A nanobody against the mRNA interferase RelE/StbE

The target was the bacterial mRNA interferase RelE/StbE, or possibly one domain of it. Its binding site combined a stretch of beta sheet with a neighbouring helical surface.

Target sequence: MEVVFTKTFLKDLAKVFPVKRRKEIEHFIFEELQLVSSLEEIDFAEKMKGHKNFYKIRFGDYRMGIYRLENRIELKRVLHRKEIYKYFP

Starting nanobody (VHH): QVQLVESGGGLVQAGGSLRLSCAASGSTSDIAVMGWYRQAPGKQRELVAAIWIMGWTLYADSVKGRFTISRGNAKNTVYLQMNSLSVEDTAVYYCAANAFSDGEIRYDLNNFDYWGQGTQVTVSS

Residues are numbered sequentially along each chain, without an antibody numbering scheme. All structures and effects on binding were computed predictions rather than measurements.

In the starting model, the binder's CDR3 loop lay along the target's first strand, making backbone hydrogen bonds to V3, F5 and the nearby K7. CDR2 covered target F5 and the helical residues L10, E26 and F30. Each variant made one swap in the best design so far and was compared with it.

The first variant was E104D in CDR3, where the glutamate had rested on target V4 and formed a salt bridge with R72, close to the like-charged E74. The binder's predicted grip was loosened. No reliable pose emerged, so the reason was uncertain, though aspartate may have been too short to cover V4.

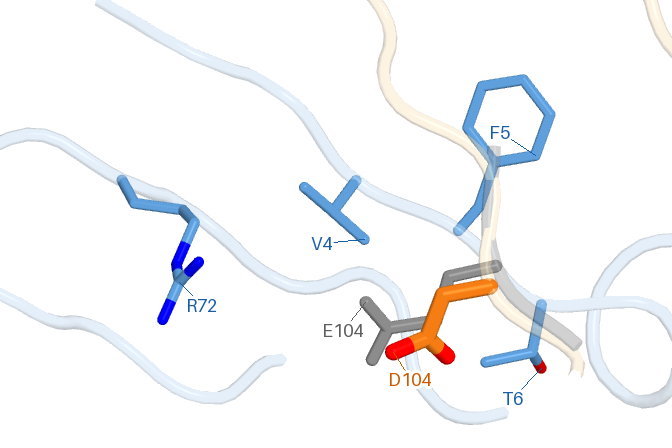
E104D is shown with target V4, F5, T6 and R72, with the old side chain in gray, the new one in orange and target residues in blue. Dashes in these pictures mark polar contacts in a single prediction; the text goes by what most predictions agree on, which may be fewer bonds.

W52Y changed a CDR2 tryptophan that lay against target F5 and F30. The interface was predicted to become weaker. The variant could not be placed with confidence, but tyrosine's smaller ring plausibly covered the two phenylalanines less well.

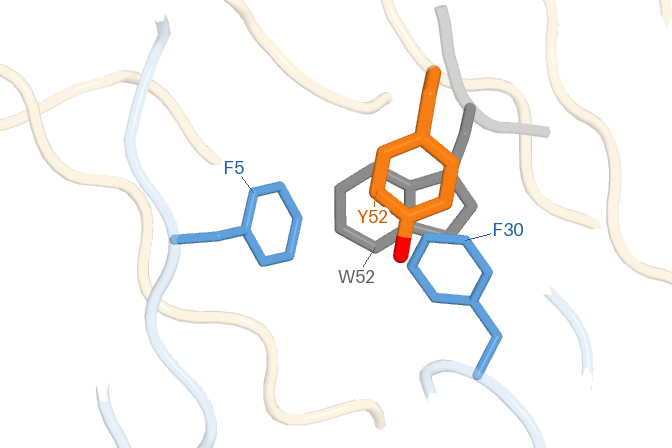
W52Y is shown beside target F5 and F30.

Y107F removed the hydroxyl from a CDR3 tyrosine that contacted target V3, F5, F30 and Q34 and hydrogen-bonded to the backbone of F30. The swap was about neutral for predicted binding and was not kept. Phenylalanine lost that hydrogen bond but preserved the packing and the backbone pairing with V3, which suggested that the hydroxyl added little.

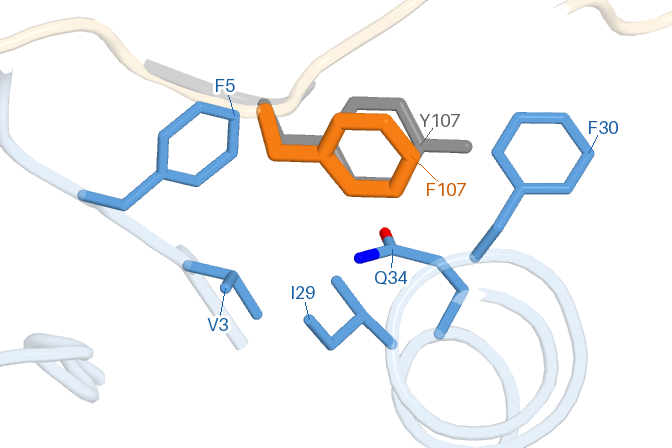
Y107F is shown among target V3, F5, I29, F30 and Q34.

F100D put an acid in place of a CDR3 phenylalanine that leaned on target T6 and K7. The modelled grip slackened, and no dependable arrangement of the complex was found. An acid can pair with a lysine, but lysine also has a long hydrocarbon stem, which a nonpolar ring may have suited better.

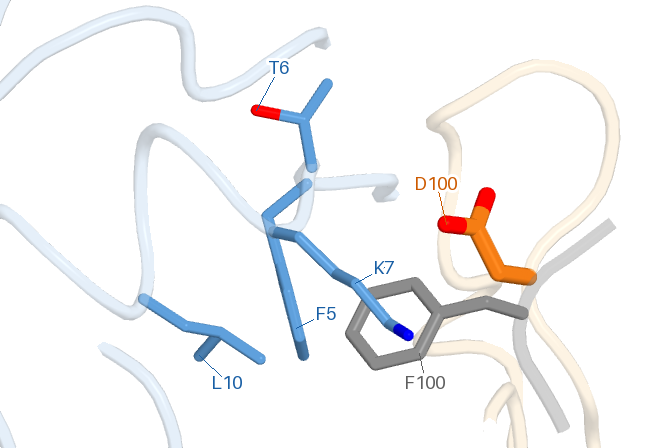
F100D is shown with target F5, T6, K7 and L10.

F100E replaced the same ring, beside target T6 and K7, with a longer acid. The computed interface became weaker. Its geometry was again uncertain, but extra reach apparently did not make up for the lost nonpolar surface.

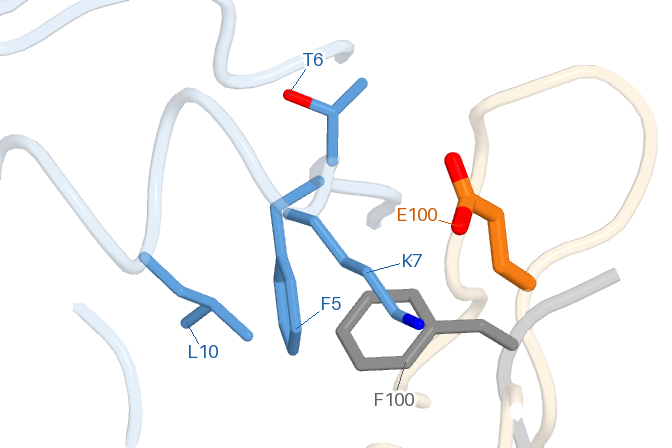
F100E is shown with target F5, T6, K7 and L10.

R106Y changed the CDR3 arginine that lay against target E2. This swap was predicted to hinder binding. There was no trustworthy pose to inspect, although removing a positive charge next to a glutamate was one possible cause.

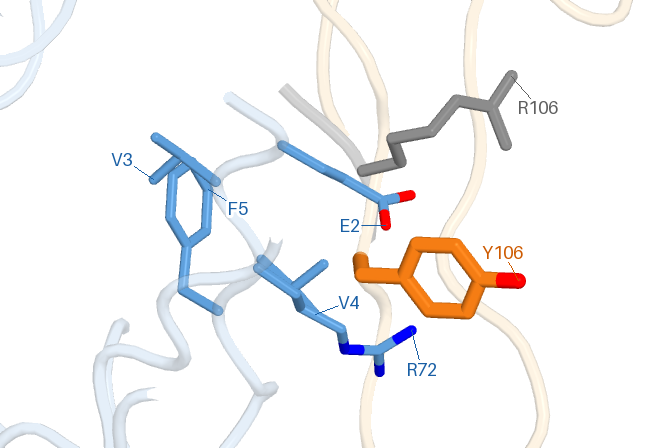
R106Y is laid onto the earlier design's pose, near target E2, V3, V4, F5 and R72.

F100H exchanged the phenyl ring on target T6 and K7 for a smaller, more polar ring. The predicted hold on the target was loosened. The binder's placement was unresolved, leaving only the inference that an aromatic ring as such was not enough here.

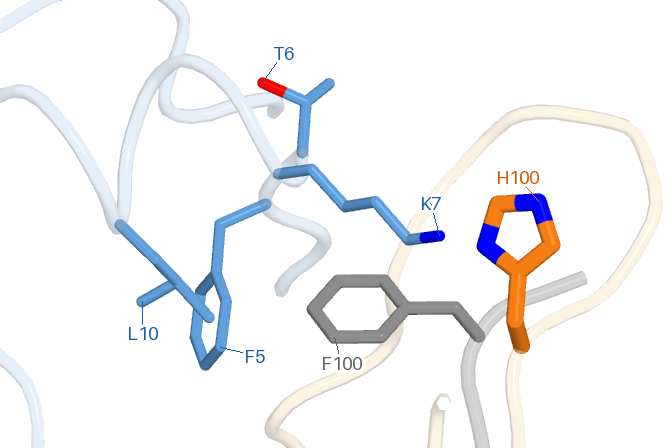
F100H is laid onto the earlier design's pose, near target F5, T6, K7 and L10.

W56Y altered a CDR2 tryptophan that sat on the target helix at E26 and F30. The interface was predicted to become far stronger, and this variant replaced the start as the best design so far. Tyrosine kept both contacts and added a hydrogen bond to target E31, while binder M54 gained contact with E26. The smaller ring probably fitted the helix better while offering its hydroxyl to an acidic neighbour. The same swap had fared worse at position 52, where the partners were both nonpolar.

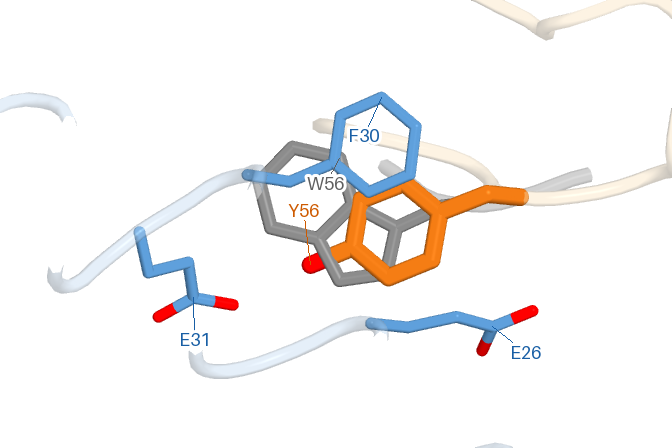
W56Y is shown against target E26, F30 and E31.

I105V shortened a CDR3 isoleucine that both touched target F5 and paired with its backbone. In the prediction this made little difference to binding, and isoleucine stayed. Valine retained both interactions. Elsewhere, binder Y107 gained packing against target V3, and binder R106 lost a salt bridge with E2. Either beta-branched residue, a type that favors extended strands, seemed adequate.

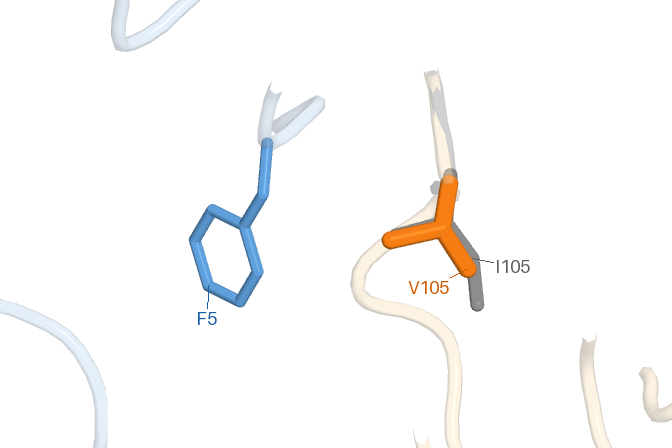
I105V is shown next to target F5.

F100Q put a neutral amide in place of the phenylalanine, which in the W56Y design rested on target K7 and L10. The computed grip was greatly loosened. Glutamine only grazed K7 and no longer covered L10. Binder M54 lost target E26 and Y107 lost its hydrogen bond to F30, although binder Y56 and L58 gained packing on E31, and Y107 on V3. Since glutamine is uncharged, the likely problem was lost hydrophobic contact.

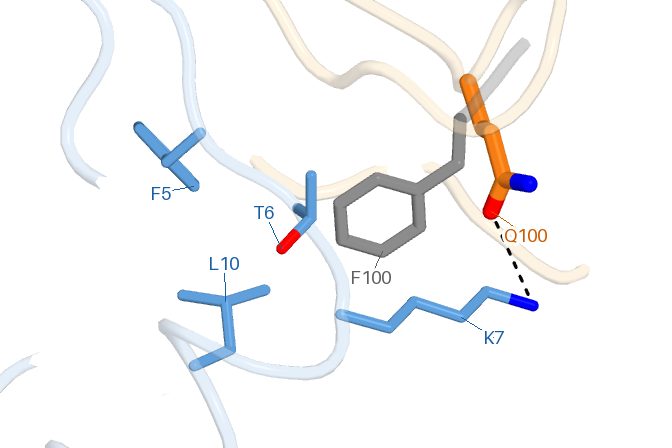
F100Q is shown with target F5, T6, K7 and L10.

F100E was then tried with Y56 present, again removing the ring from target K7 and L10. The modelled interface became much weaker. Glutamate still lay against K7 but formed no salt bridge and left L10. Binder G103 lost its backbone hydrogen bond to K7, and M54 its contact with target E26. The phenylalanine may therefore have helped to seat the loop as well.

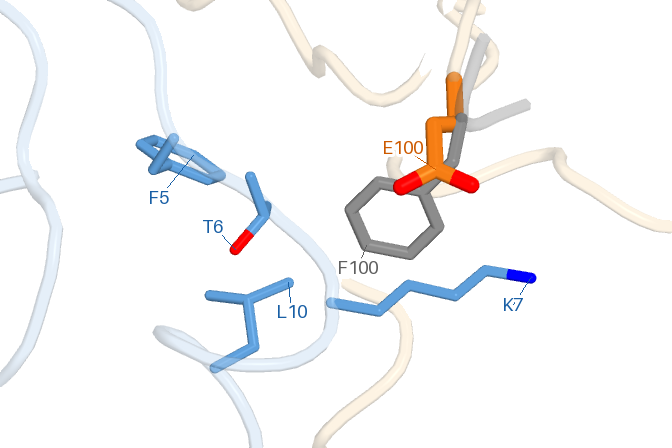
F100E is shown near target F5, T6, K7 and L10.

S29E added a charge in CDR1, where serine only brushed target K7. The swap was essentially neutral for predicted binding and was not carried forward. Glutamate made equally marginal contact, probably because the position lay too far out on the rim for a stable ion pair.

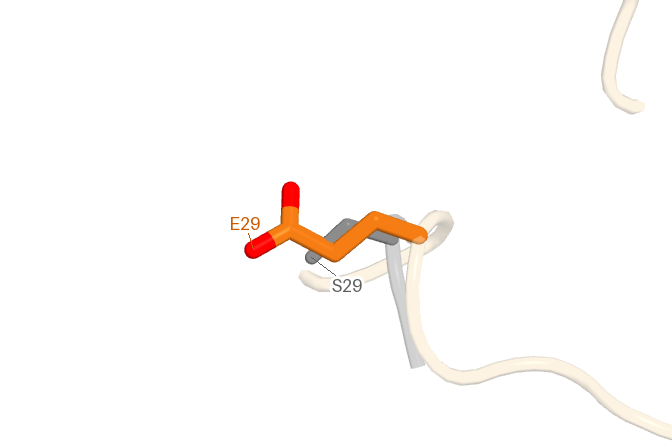
S29E is shown with no target residue close enough to be drawn.

E104R reversed the charge of the glutamate that lay on target V4, paired with R72 and sat near E74. The predicted grip was tightened, making W56Y+E104R the best design so far. Arginine kept the V4 contact, lay against E74 and formed a salt bridge with it, despite the nearby positive charges of target R72 and K76. Taken with E104D, this suggested that the mixed-charge patch favored a long side chain able to cover V4 and pair with E74.

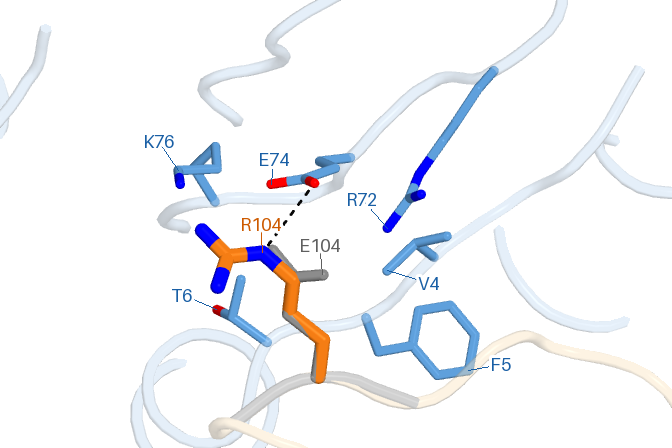
E104R is shown with target V4, F5, T6, R72, E74 and K76.

L58Q changed a CDR2 leucine that had no consistent contact with the target. The computed interface became stronger, and W56Y+L58Q+E104R became the best design so far. Glutamine settled against target F30. Its longer reach likely let it meet the ring, while its polar tip could tolerate the water at the edge of the site.

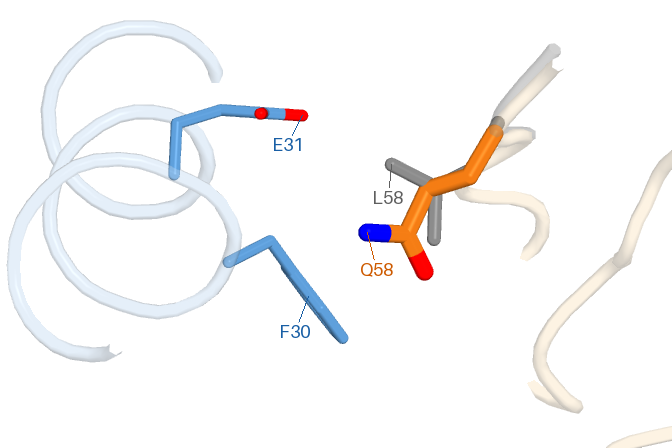
L58Q is shown beside target F30 and E31.

Y107N put a small amide in place of the ring that contacted target V3, F5, F30 and Q34. It neither helped nor hindered predicted binding appreciably, and tyrosine was retained. Asparagine kept the backbone pairing with V3 and the packing on V3 and F5, lost F30 and Q34, and hydrogen-bonded to the backbone of target I29. That bond may have offset the lost packing. All three residues tried here shared the main-chain pairing, which perhaps mattered more than the ring.

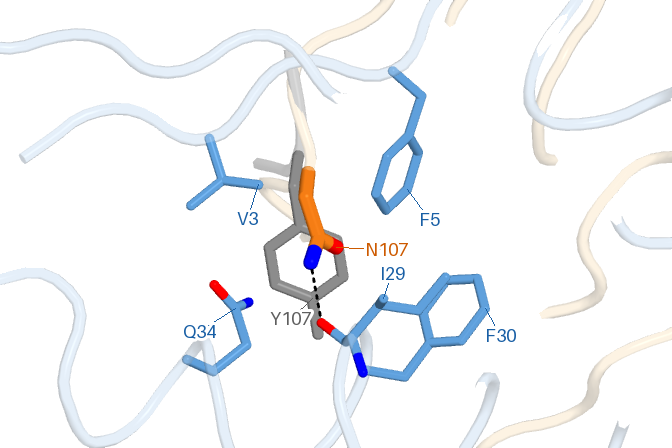
Y107N is shown among target V3, F5, I29, F30 and Q34.

Q58S shortened the glutamine that rested on target F30. The binder's modelled hold was loosened. Serine made no lasting contact with the target, much like the original leucine, supporting the idea that this position contributed by reaching F30.

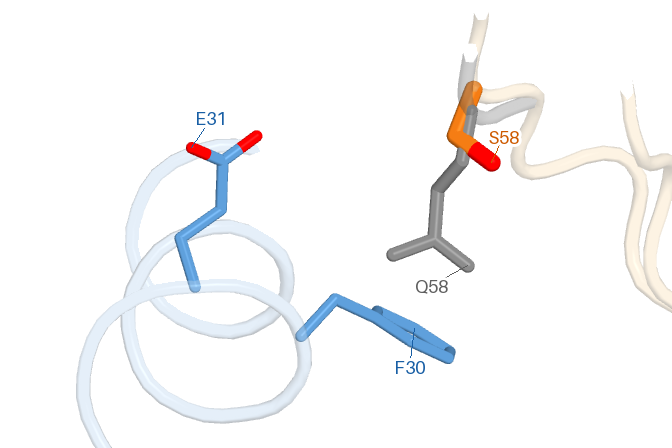
Q58S is shown beside target F30 and E31.

I105F enlarged the isoleucine that touched target F5 and paired with its backbone. The interface was predicted to become far weaker. Both interactions survived, binder F100 and R106 gained contacts with target T6 and V4 respectively, and binder R104 lost its packing on E74. These changes did not readily explain so large an effect. A bulky residue without beta branching may have fitted the paired strand less well than isoleucine or valine.

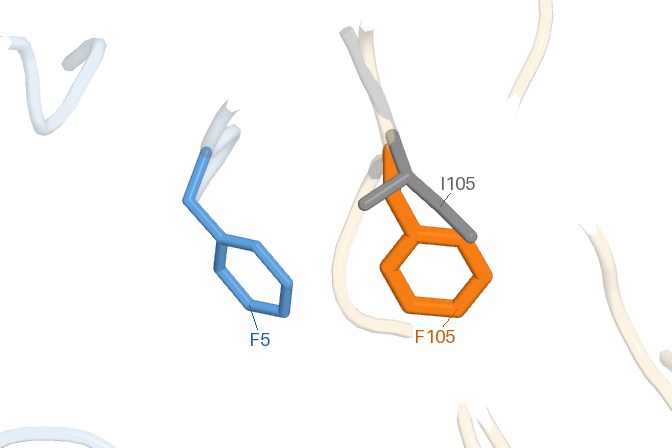
I105F is shown next to target F5.

Y56E replaced the tyrosine that lay on target E26 and F30 and hydrogen-bonded to E31. This swap was predicted to hinder binding severely. Glutamate formed a salt bridge with target R22, but it lost F30 and E31 and sat against the like-charged E26. Binder M54 exchanged its contact with E26 for one with target A14. The new ion pair probably could not repay the repulsion and the missing ring.

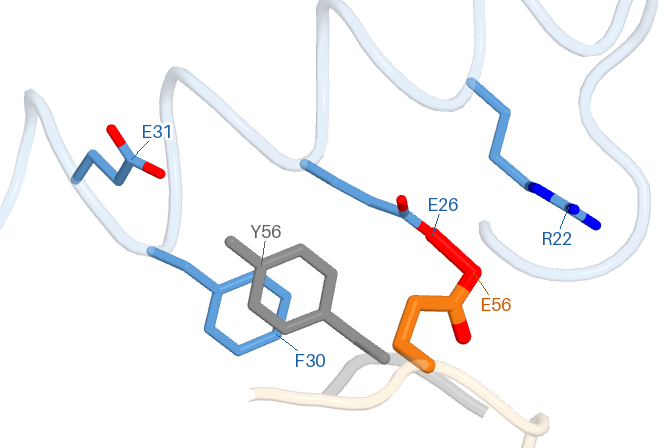
Y56E is shown with target R22, E26, F30 and E31.

The best design overall was W56Y+L58Q+E104R. It was predicted to bind far better than the start, and its interface was modelled with confidence.

Final nanobody: QVQLVESGGGLVQAGGSLRLSCAASGSTSDIAVMGWYRQAPGKQRELVAAIWIMGYTQYADSVKGRFTISRGNAKNTVYLQMNSLSVEDTAVYYCAANAFSDGRIRYDLNNFDYWGQGTQVTVSS

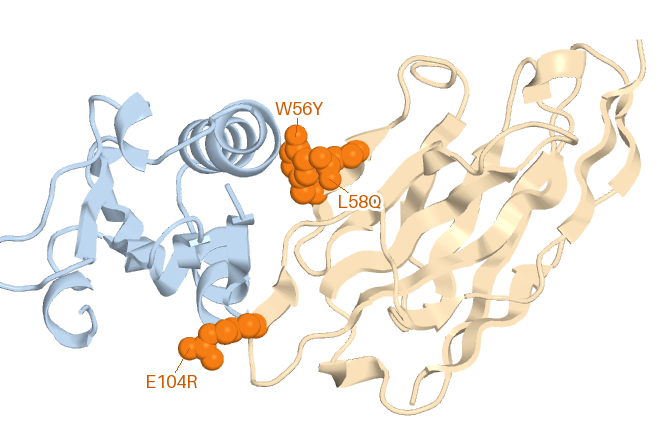
The whole final complex is shown with the target in pale blue, the binder in pale orange and the side chains that differ from the start as orange spheres.

Along the target's strand, the predictions favored a CDR3 that paired backbone to backbone, through binder G103, I105 and Y107 with target K7, F5 and V3. Binder position 105 suited a compact beta-branched residue, whereas 107 accepted tyrosine, phenylalanine or asparagine. Phenylalanine was preferred at 100, against target K7 and L10. Arginine was preferred at both 104 and 106, where it formed salt bridges with target E74 and E2.

On the helical side, the predictions favored a CDR2 gathered around target F30. This meant tryptophan at 52, tyrosine at 56 with its hydrogen bond to target E31, and glutamine at 58, with the untested M54 packing alongside. The choices to avoid in the binder were polar or acidic residues at 100, an acid at 56, a bulky ring at 105, tyrosine at 52 or 106, and short side chains at 58 or 104.